The target is a thioesterase from Oceanospirillaceae, possibly a single domain of the protein.

Target sequence: MSENLTVKAGRFVSVLPHCRLLNMSVDHAEGQSVIMRLPYSEAIIGNPENGVIAGGSITTLMDTACGTAAFVGLPGNELCPTLDLRVDYFKSAQPGKDLVAKADIIRITNSVVFTRAEVYQEHGDEKDVVATCAGNFMRIGMQINGRPV

The starting design, a 92-residue minibinder: GKRREKSLLFLIKNFGGADDKYNKALANGNKPVRVRLKYPVFFFSILLLPFDDDYDDDDDEFYNDIKKSAKKIYDKLDDKDVKKFFEKYLPS

The site combines an exposed target strand, L83 to Y89, with a largely hydrophobic surface of helices and loops around F12, H18, F71 and L79. All structures and changes in binding described here come from computation, not experiment. Each mutant is built on the best design so far and compared with it, and only improvements are carried forward. Replaced residues belong to the binder, their contact partners to the target.

## Mutant 1

In P32→K + F42→I + F62→A + S69→N, both phenylalanines start well packed: F42 against target F12, L16 and F137, and F62 against F12 and F71. P32 grazes Y89, and S69 touches L79. The modelled interface deteriorates sharply, leaving no reliable binding geometry. Lost aromatic packing is the likeliest cause, though the replacements cannot be separated.

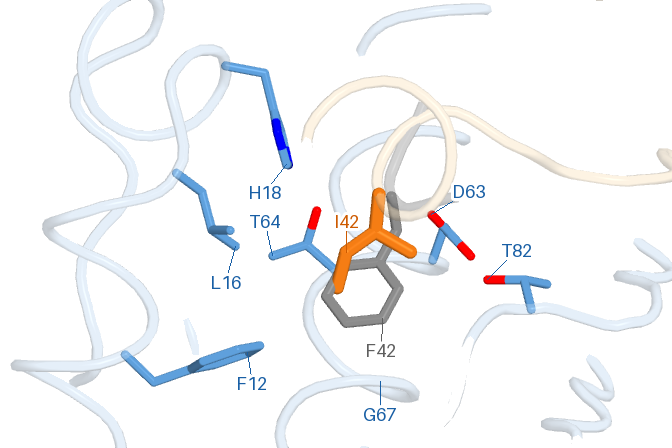
F42→I near target F12, L16 and D63, with the old side chain gray, the new one orange and target residues blue. The close-ups each come from a single predicted structure, whose polar contacts are dashed; the text follows the consensus of the predictions, so the two can differ.

## Mutant 2

N23→D + V41→I + F44→S + S45→N centres on helix 3, where V41 rests against target H18 and T60 and S45 hydrogen-bonds to H18. N23 and F44 make little contact. The mutant underperforms in silico. I41 and N45 retain the old interactions, so the contacts do not explain the loss.

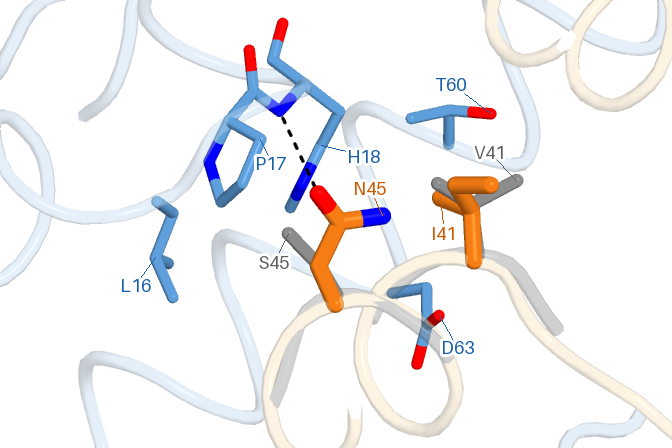
S45→N and V41→I beside target P17, H18 and T60.

## Mutant 3

G16→F + S69→I replaces a loop glycine whose backbone hydrogen-bonds to target T59, and the serine beside L79. Predicted binding is essentially unchanged. F16 finds no lasting partner and I69 still touches L79, so the added hydrophobic bulk apparently goes unused.

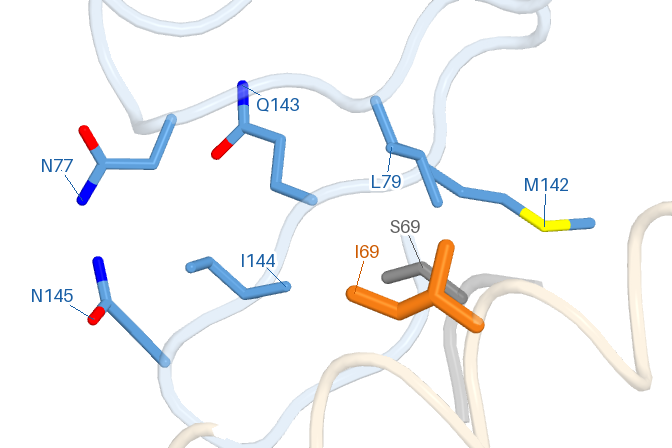
S69→I near target N77 and L79.

## Mutant 4

With I12→L + R34→K, the contacts in question are I12 against target L22 and the salt bridge from R34 to D88. The modelled interface holds steady. Both interactions survive, as suits such conservative replacements.

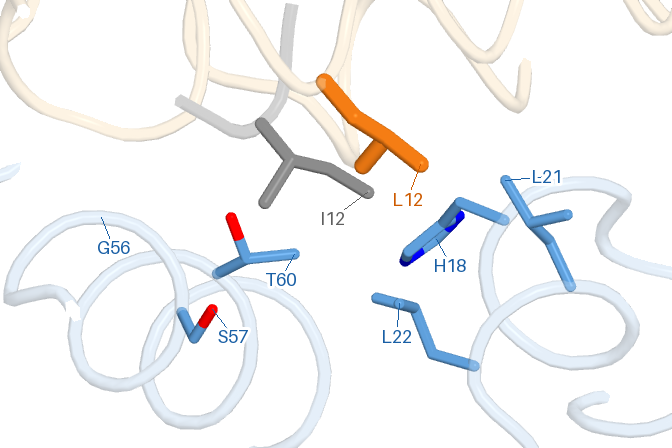
I12→L among target H18, L21 and L22.

## Mutant 5

R36→I + F42→Y changes a strand arginine that pairs with target D84 and lies against R86, along with the phenylalanine packed near G67. The mutant performs about the same in silico. Y42 keeps the packing and hydrogen-bonds to the G67 backbone, while I36 gives up the salt bridge; gain and loss may cancel.

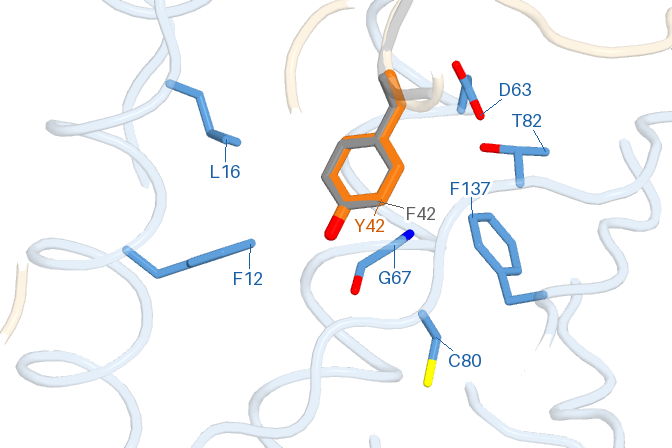
F42→Y surrounded by target F12, L16, G67 and F137.

## Mutant 6

R36→D + K72→E reverses two charges. R36 lies between target D84 and R86, while K72, on helix 4, has no regular partner. The pair is predicted to improve binding and is carried forward. D36 now forms a salt bridge with R86, plausibly turning repulsion into attraction, although a contribution from E72 cannot be excluded.

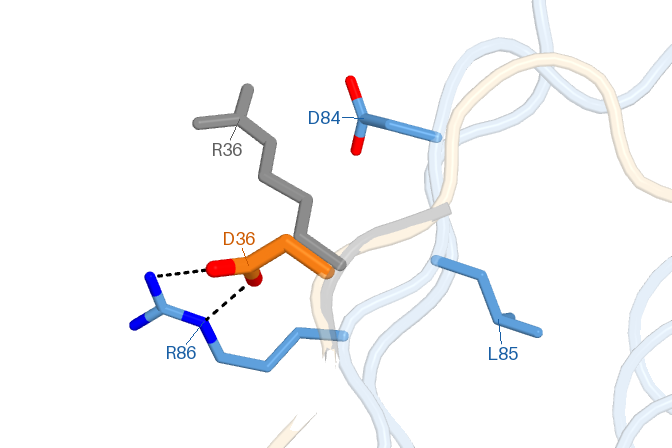
R36→D opposite target D84, L85 and R86.

## Mutant 7

In L37→I + I66→M, the strand residue L37 meets target L85 through both backbone and side chain, and I66 touches F71 and L79. The model finds little difference. I37 keeps the backbone pairing but shifts its packing to T59, and M66 additionally reaches F12 and N77, with no evident net benefit.

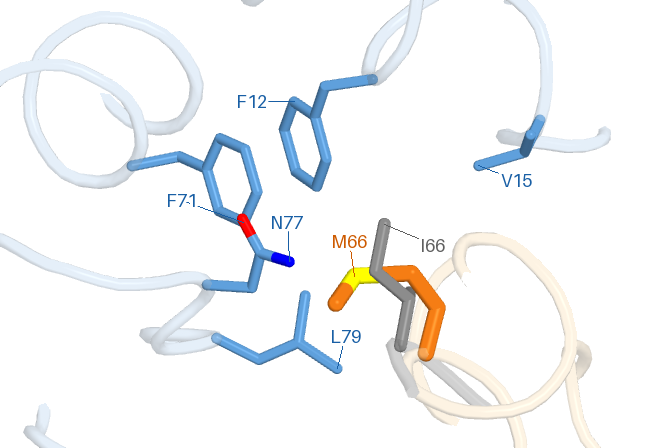
I66→M near target F12, F71, N77 and L79.

## Mutant 8

L37→I + F85→L couples the same replacement opposite target L85 with one in helix 5, off the interface. Predicted binding stays level. I37 again trades L85 packing for T59, suggesting that either branched side chain serves.

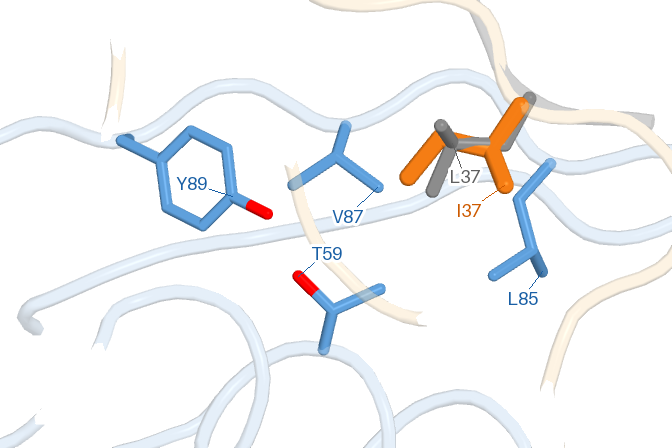
L37→I beside target T59 and L85.

## Mutant 9

Next is E5→K + D19→N + N30→G + I66→M. E5 touches target L21, D19 skims A54 to G56, N30 grazes F90 and S92, and I66 meets F71 and L79. By the model, binding is about as likely as before. N19 hydrogen-bonds to the G55 backbone and M66 again extends its packing, but binder D65 loses its hydrogen bond to target N77, perhaps offsetting the gains.

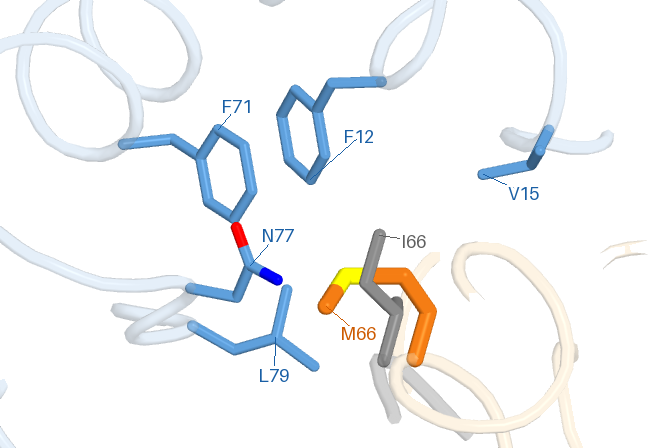
I66→M with target F12, V15, F71 and L79.

## Mutant 10

R34→Y + I46→W + E72→Y + K76→F introduces aromatics. R34 pairs with target D88, I46 touches P81, K76 touches I140, and E72 is unengaged. The set is predicted to destabilize the complex severely. Y72 finds L79 and M142, but the D88 salt bridge disappears and W46 loses P81. Lost charge pairing and a poorly fitting tryptophan could both contribute.

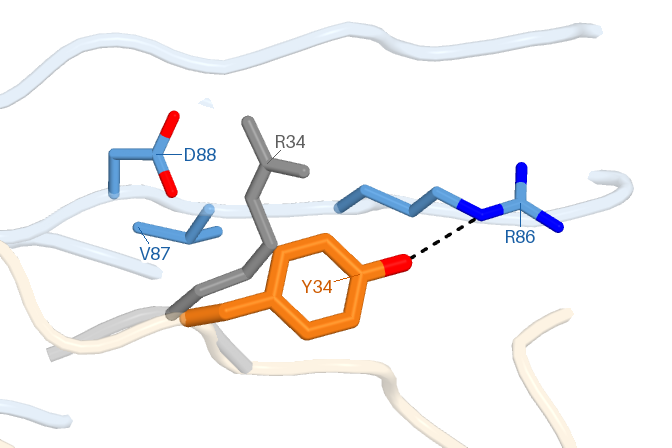
R34→Y opposite target R86 and D88.

## Mutant 11

D36→G + S69→A trims the aspartate paired with target R86 and the serine against L79. The modelled interface is about as good as before. A69 still touches L79, while G36 forms no salt bridge. This suggests that removing the arginine may have mattered more in mutant 6 than adding the aspartate.

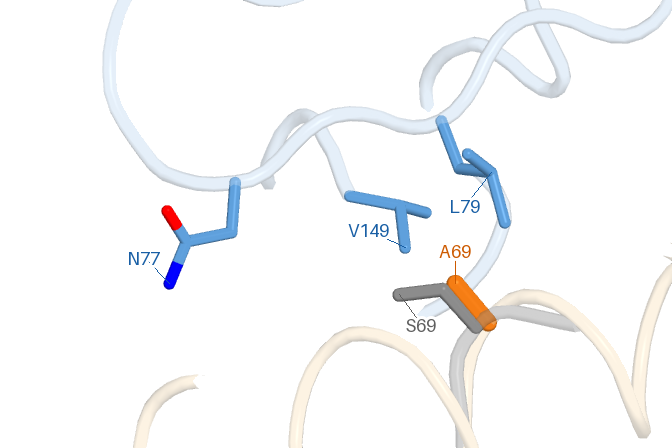
S69→A near target N77 and L79.

## Mutant 12

A25→L + L90→F alters helix 2 and the binder's tail, at positions with no persistent target contact. The mutant outperforms the best design so far in silico, and both replacements stay. L25 now lies across target Y89 to S92, whereas binder F90 remains unengaged. The leucine's longer reach is the likelier explanation, though it is not tested alone.

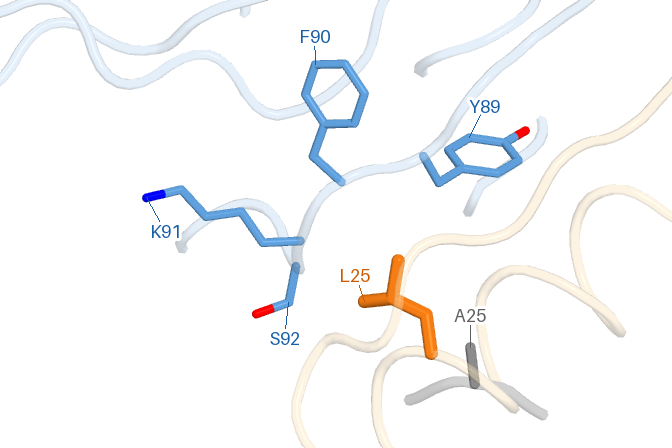
A25→L beside target Y89, F90, K91 and S92.

## Mutant 13

In F15→V + F51→Y + I66→M + S69→Q, the loop phenylalanines lack stable partners, I66 touches target F71, N77 and L79, and S69 touches L79. The combination is predicted to stabilize the complex and is kept whole. Q69 hydrogen-bonds to R147 and the backbones of N77 and L79, M66 adds F12, and V15 and Y51 stay out of contact. Earlier mutants carrying M66, I69 or A69 are neutral, so glutamine's long polar side chain is an attractive explanation, but it is not isolated.

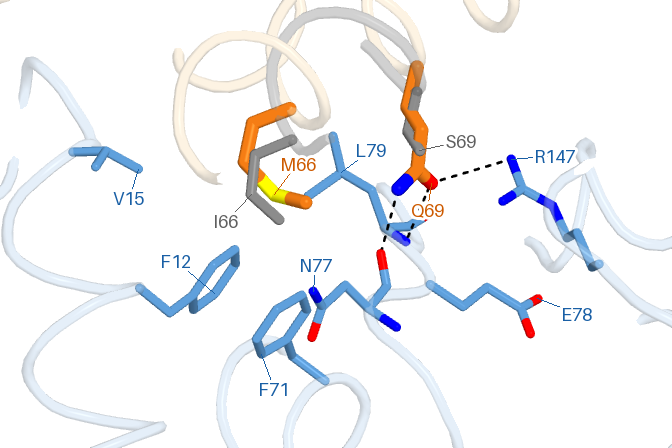
I66→M and S69→Q near target F12, N77, L79 and R147.

## Mutant 14

N23→Q + L37→I lengthens an unengaged helix 2 residue and revisits the leucine against target L85. Predicted binding hardly moves. Q23 finds no partner, and I37 makes its familiar, apparently even exchange of L85 packing for T59.

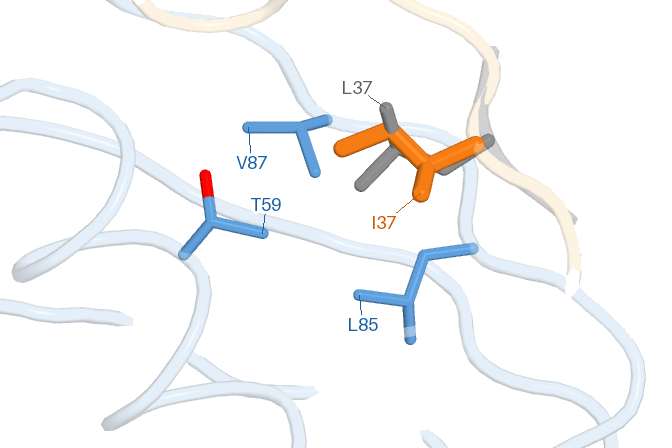
L37→I among target T59, L85 and V87.

## Mutant 15

K38→F + A70→I replaces a strand lysine lying on target L83 and a helix 4 alanine that just brushes L79. This mutant is much less likely to bind, by the model. F38 meets D84 instead and I70 reaches M142, while binder F43, I46 and F62 lose target T82, P81 and F12, respectively. The added bulk may unseat helices 3 and 4.

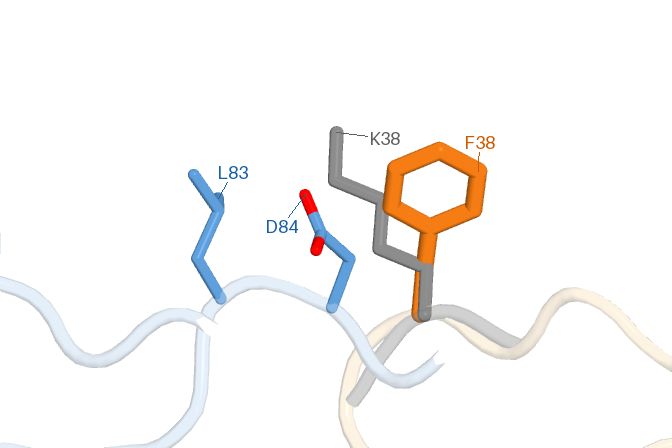
K38→F beside target L83 and D84.

## Mutant 16

E5→N + L37→S changes residues resting against target L21 and L85, respectively. The pair is predicted to impair binding. N5 keeps its contact, but S37 retains only the backbone pairing. Since isoleucine is tolerated there, the loss of hydrophobic packing is the probable cause.

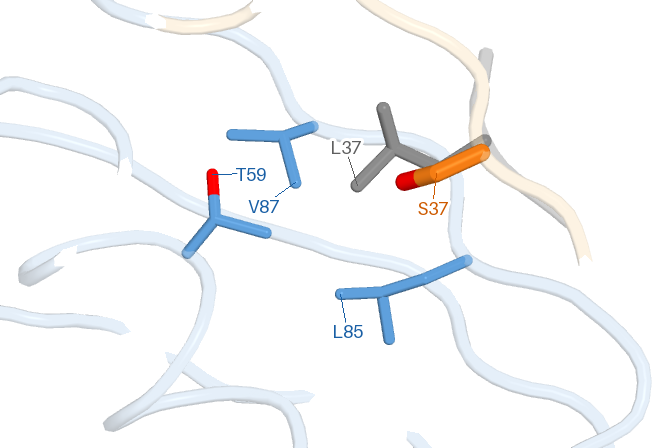
L37→S near target T59, L85 and V87.

## Mutant 17

L8→P + L37→Y replaces the helix 1 leucine covering target P17, H18 and L21, and the strand leucine on L85. The modelled interface deteriorates greatly. Y37 gains packing and a hydrogen bond to Y89, but P8 scarcely reaches even L21. Proline probably disturbs the helix, and tyrosine may also be too large for its place.

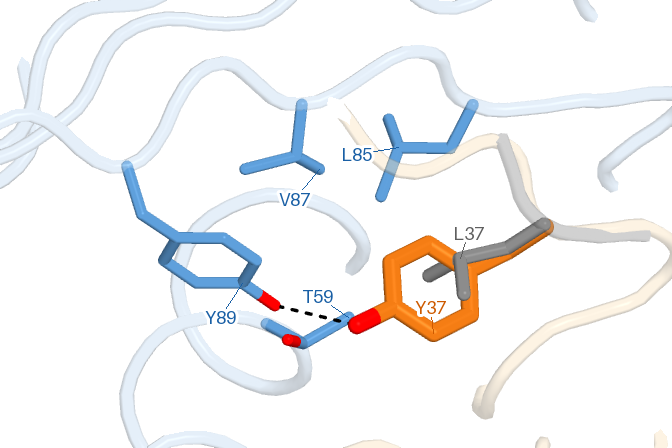
L37→Y among target T59, L85, V87 and Y89.

## Mutant 18

Y39→W + Y55→F changes two loop tyrosines: Y39 pairs its backbone with target L83, and Y55 lies against V15 and R20. In silico, the mutant underperforms by a wide margin. F55 keeps its contacts, but W39 loses the backbone pairing, and binder V41 slips off target H18. Tryptophan may distort the turn from the strand into helix 3.

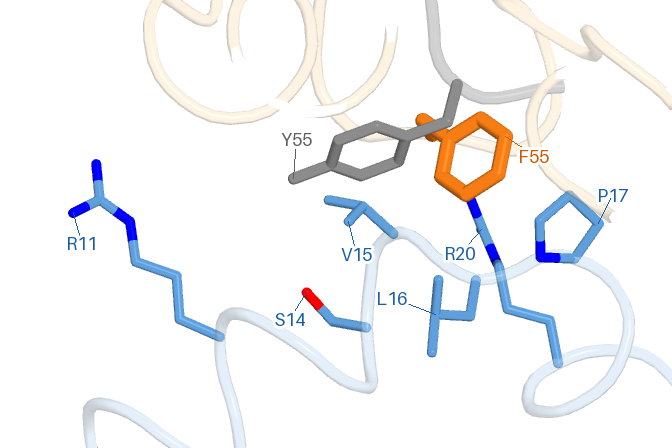
Y55→F near target V15 and R20.

## What the target wants

The best design overall is mutant 13, which carries F15→V + A25→L + R36→D + F51→Y + I66→M + S69→Q + K72→E + L90→F and far outperforms the starting design in silico.

Final sequence: GKRREKSLLFLIKNVGGADDKYNKLLANGNKPVRVDLKYPVFFFSILLLPYDDDYDDDDDEFYNDMKKQAKEIYDKLDDKDVKKFFEKYFPS

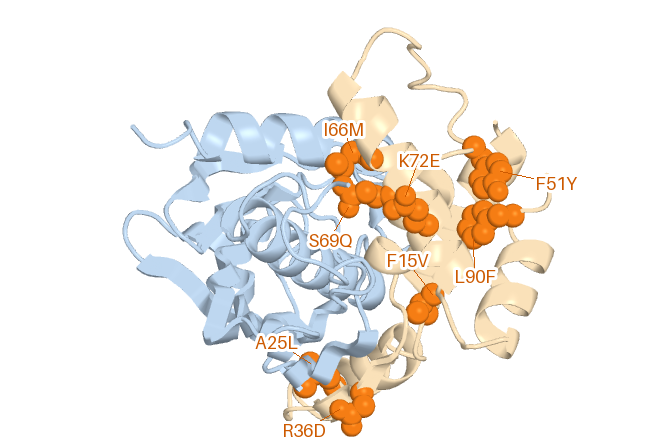
The final complex, with the target pale blue, the binder pale orange and side chains that differ from the start as orange spheres.

The predictions favor a binder whose backbone, at positions 33, 35, 37 and 39, pairs with the target strand from L83 to Y89. Along it, they favor a positive residue at 34 for target D88, aspartate over arginine at 36 beside target R86, and leucine or isoleucine at 37. A leucine at 25 appears to extend this packing.

On the neighboring surface, they favor binder aromatics at 42 and 62 around target F12, supported by aliphatic side chains at 8, 46 and 66, with glutamine at 69 to hydrogen-bond to the target's loop backbone.

The warnings all come from combined replacements, but they argue against shrinking binder F42 and F62, placing proline in helix 1, putting serine or tyrosine at 37, or adding bulk at 38, 39, 46 or 70. In these models, new contacts pay off only when the strand pairing and central hydrophobic packing stay intact.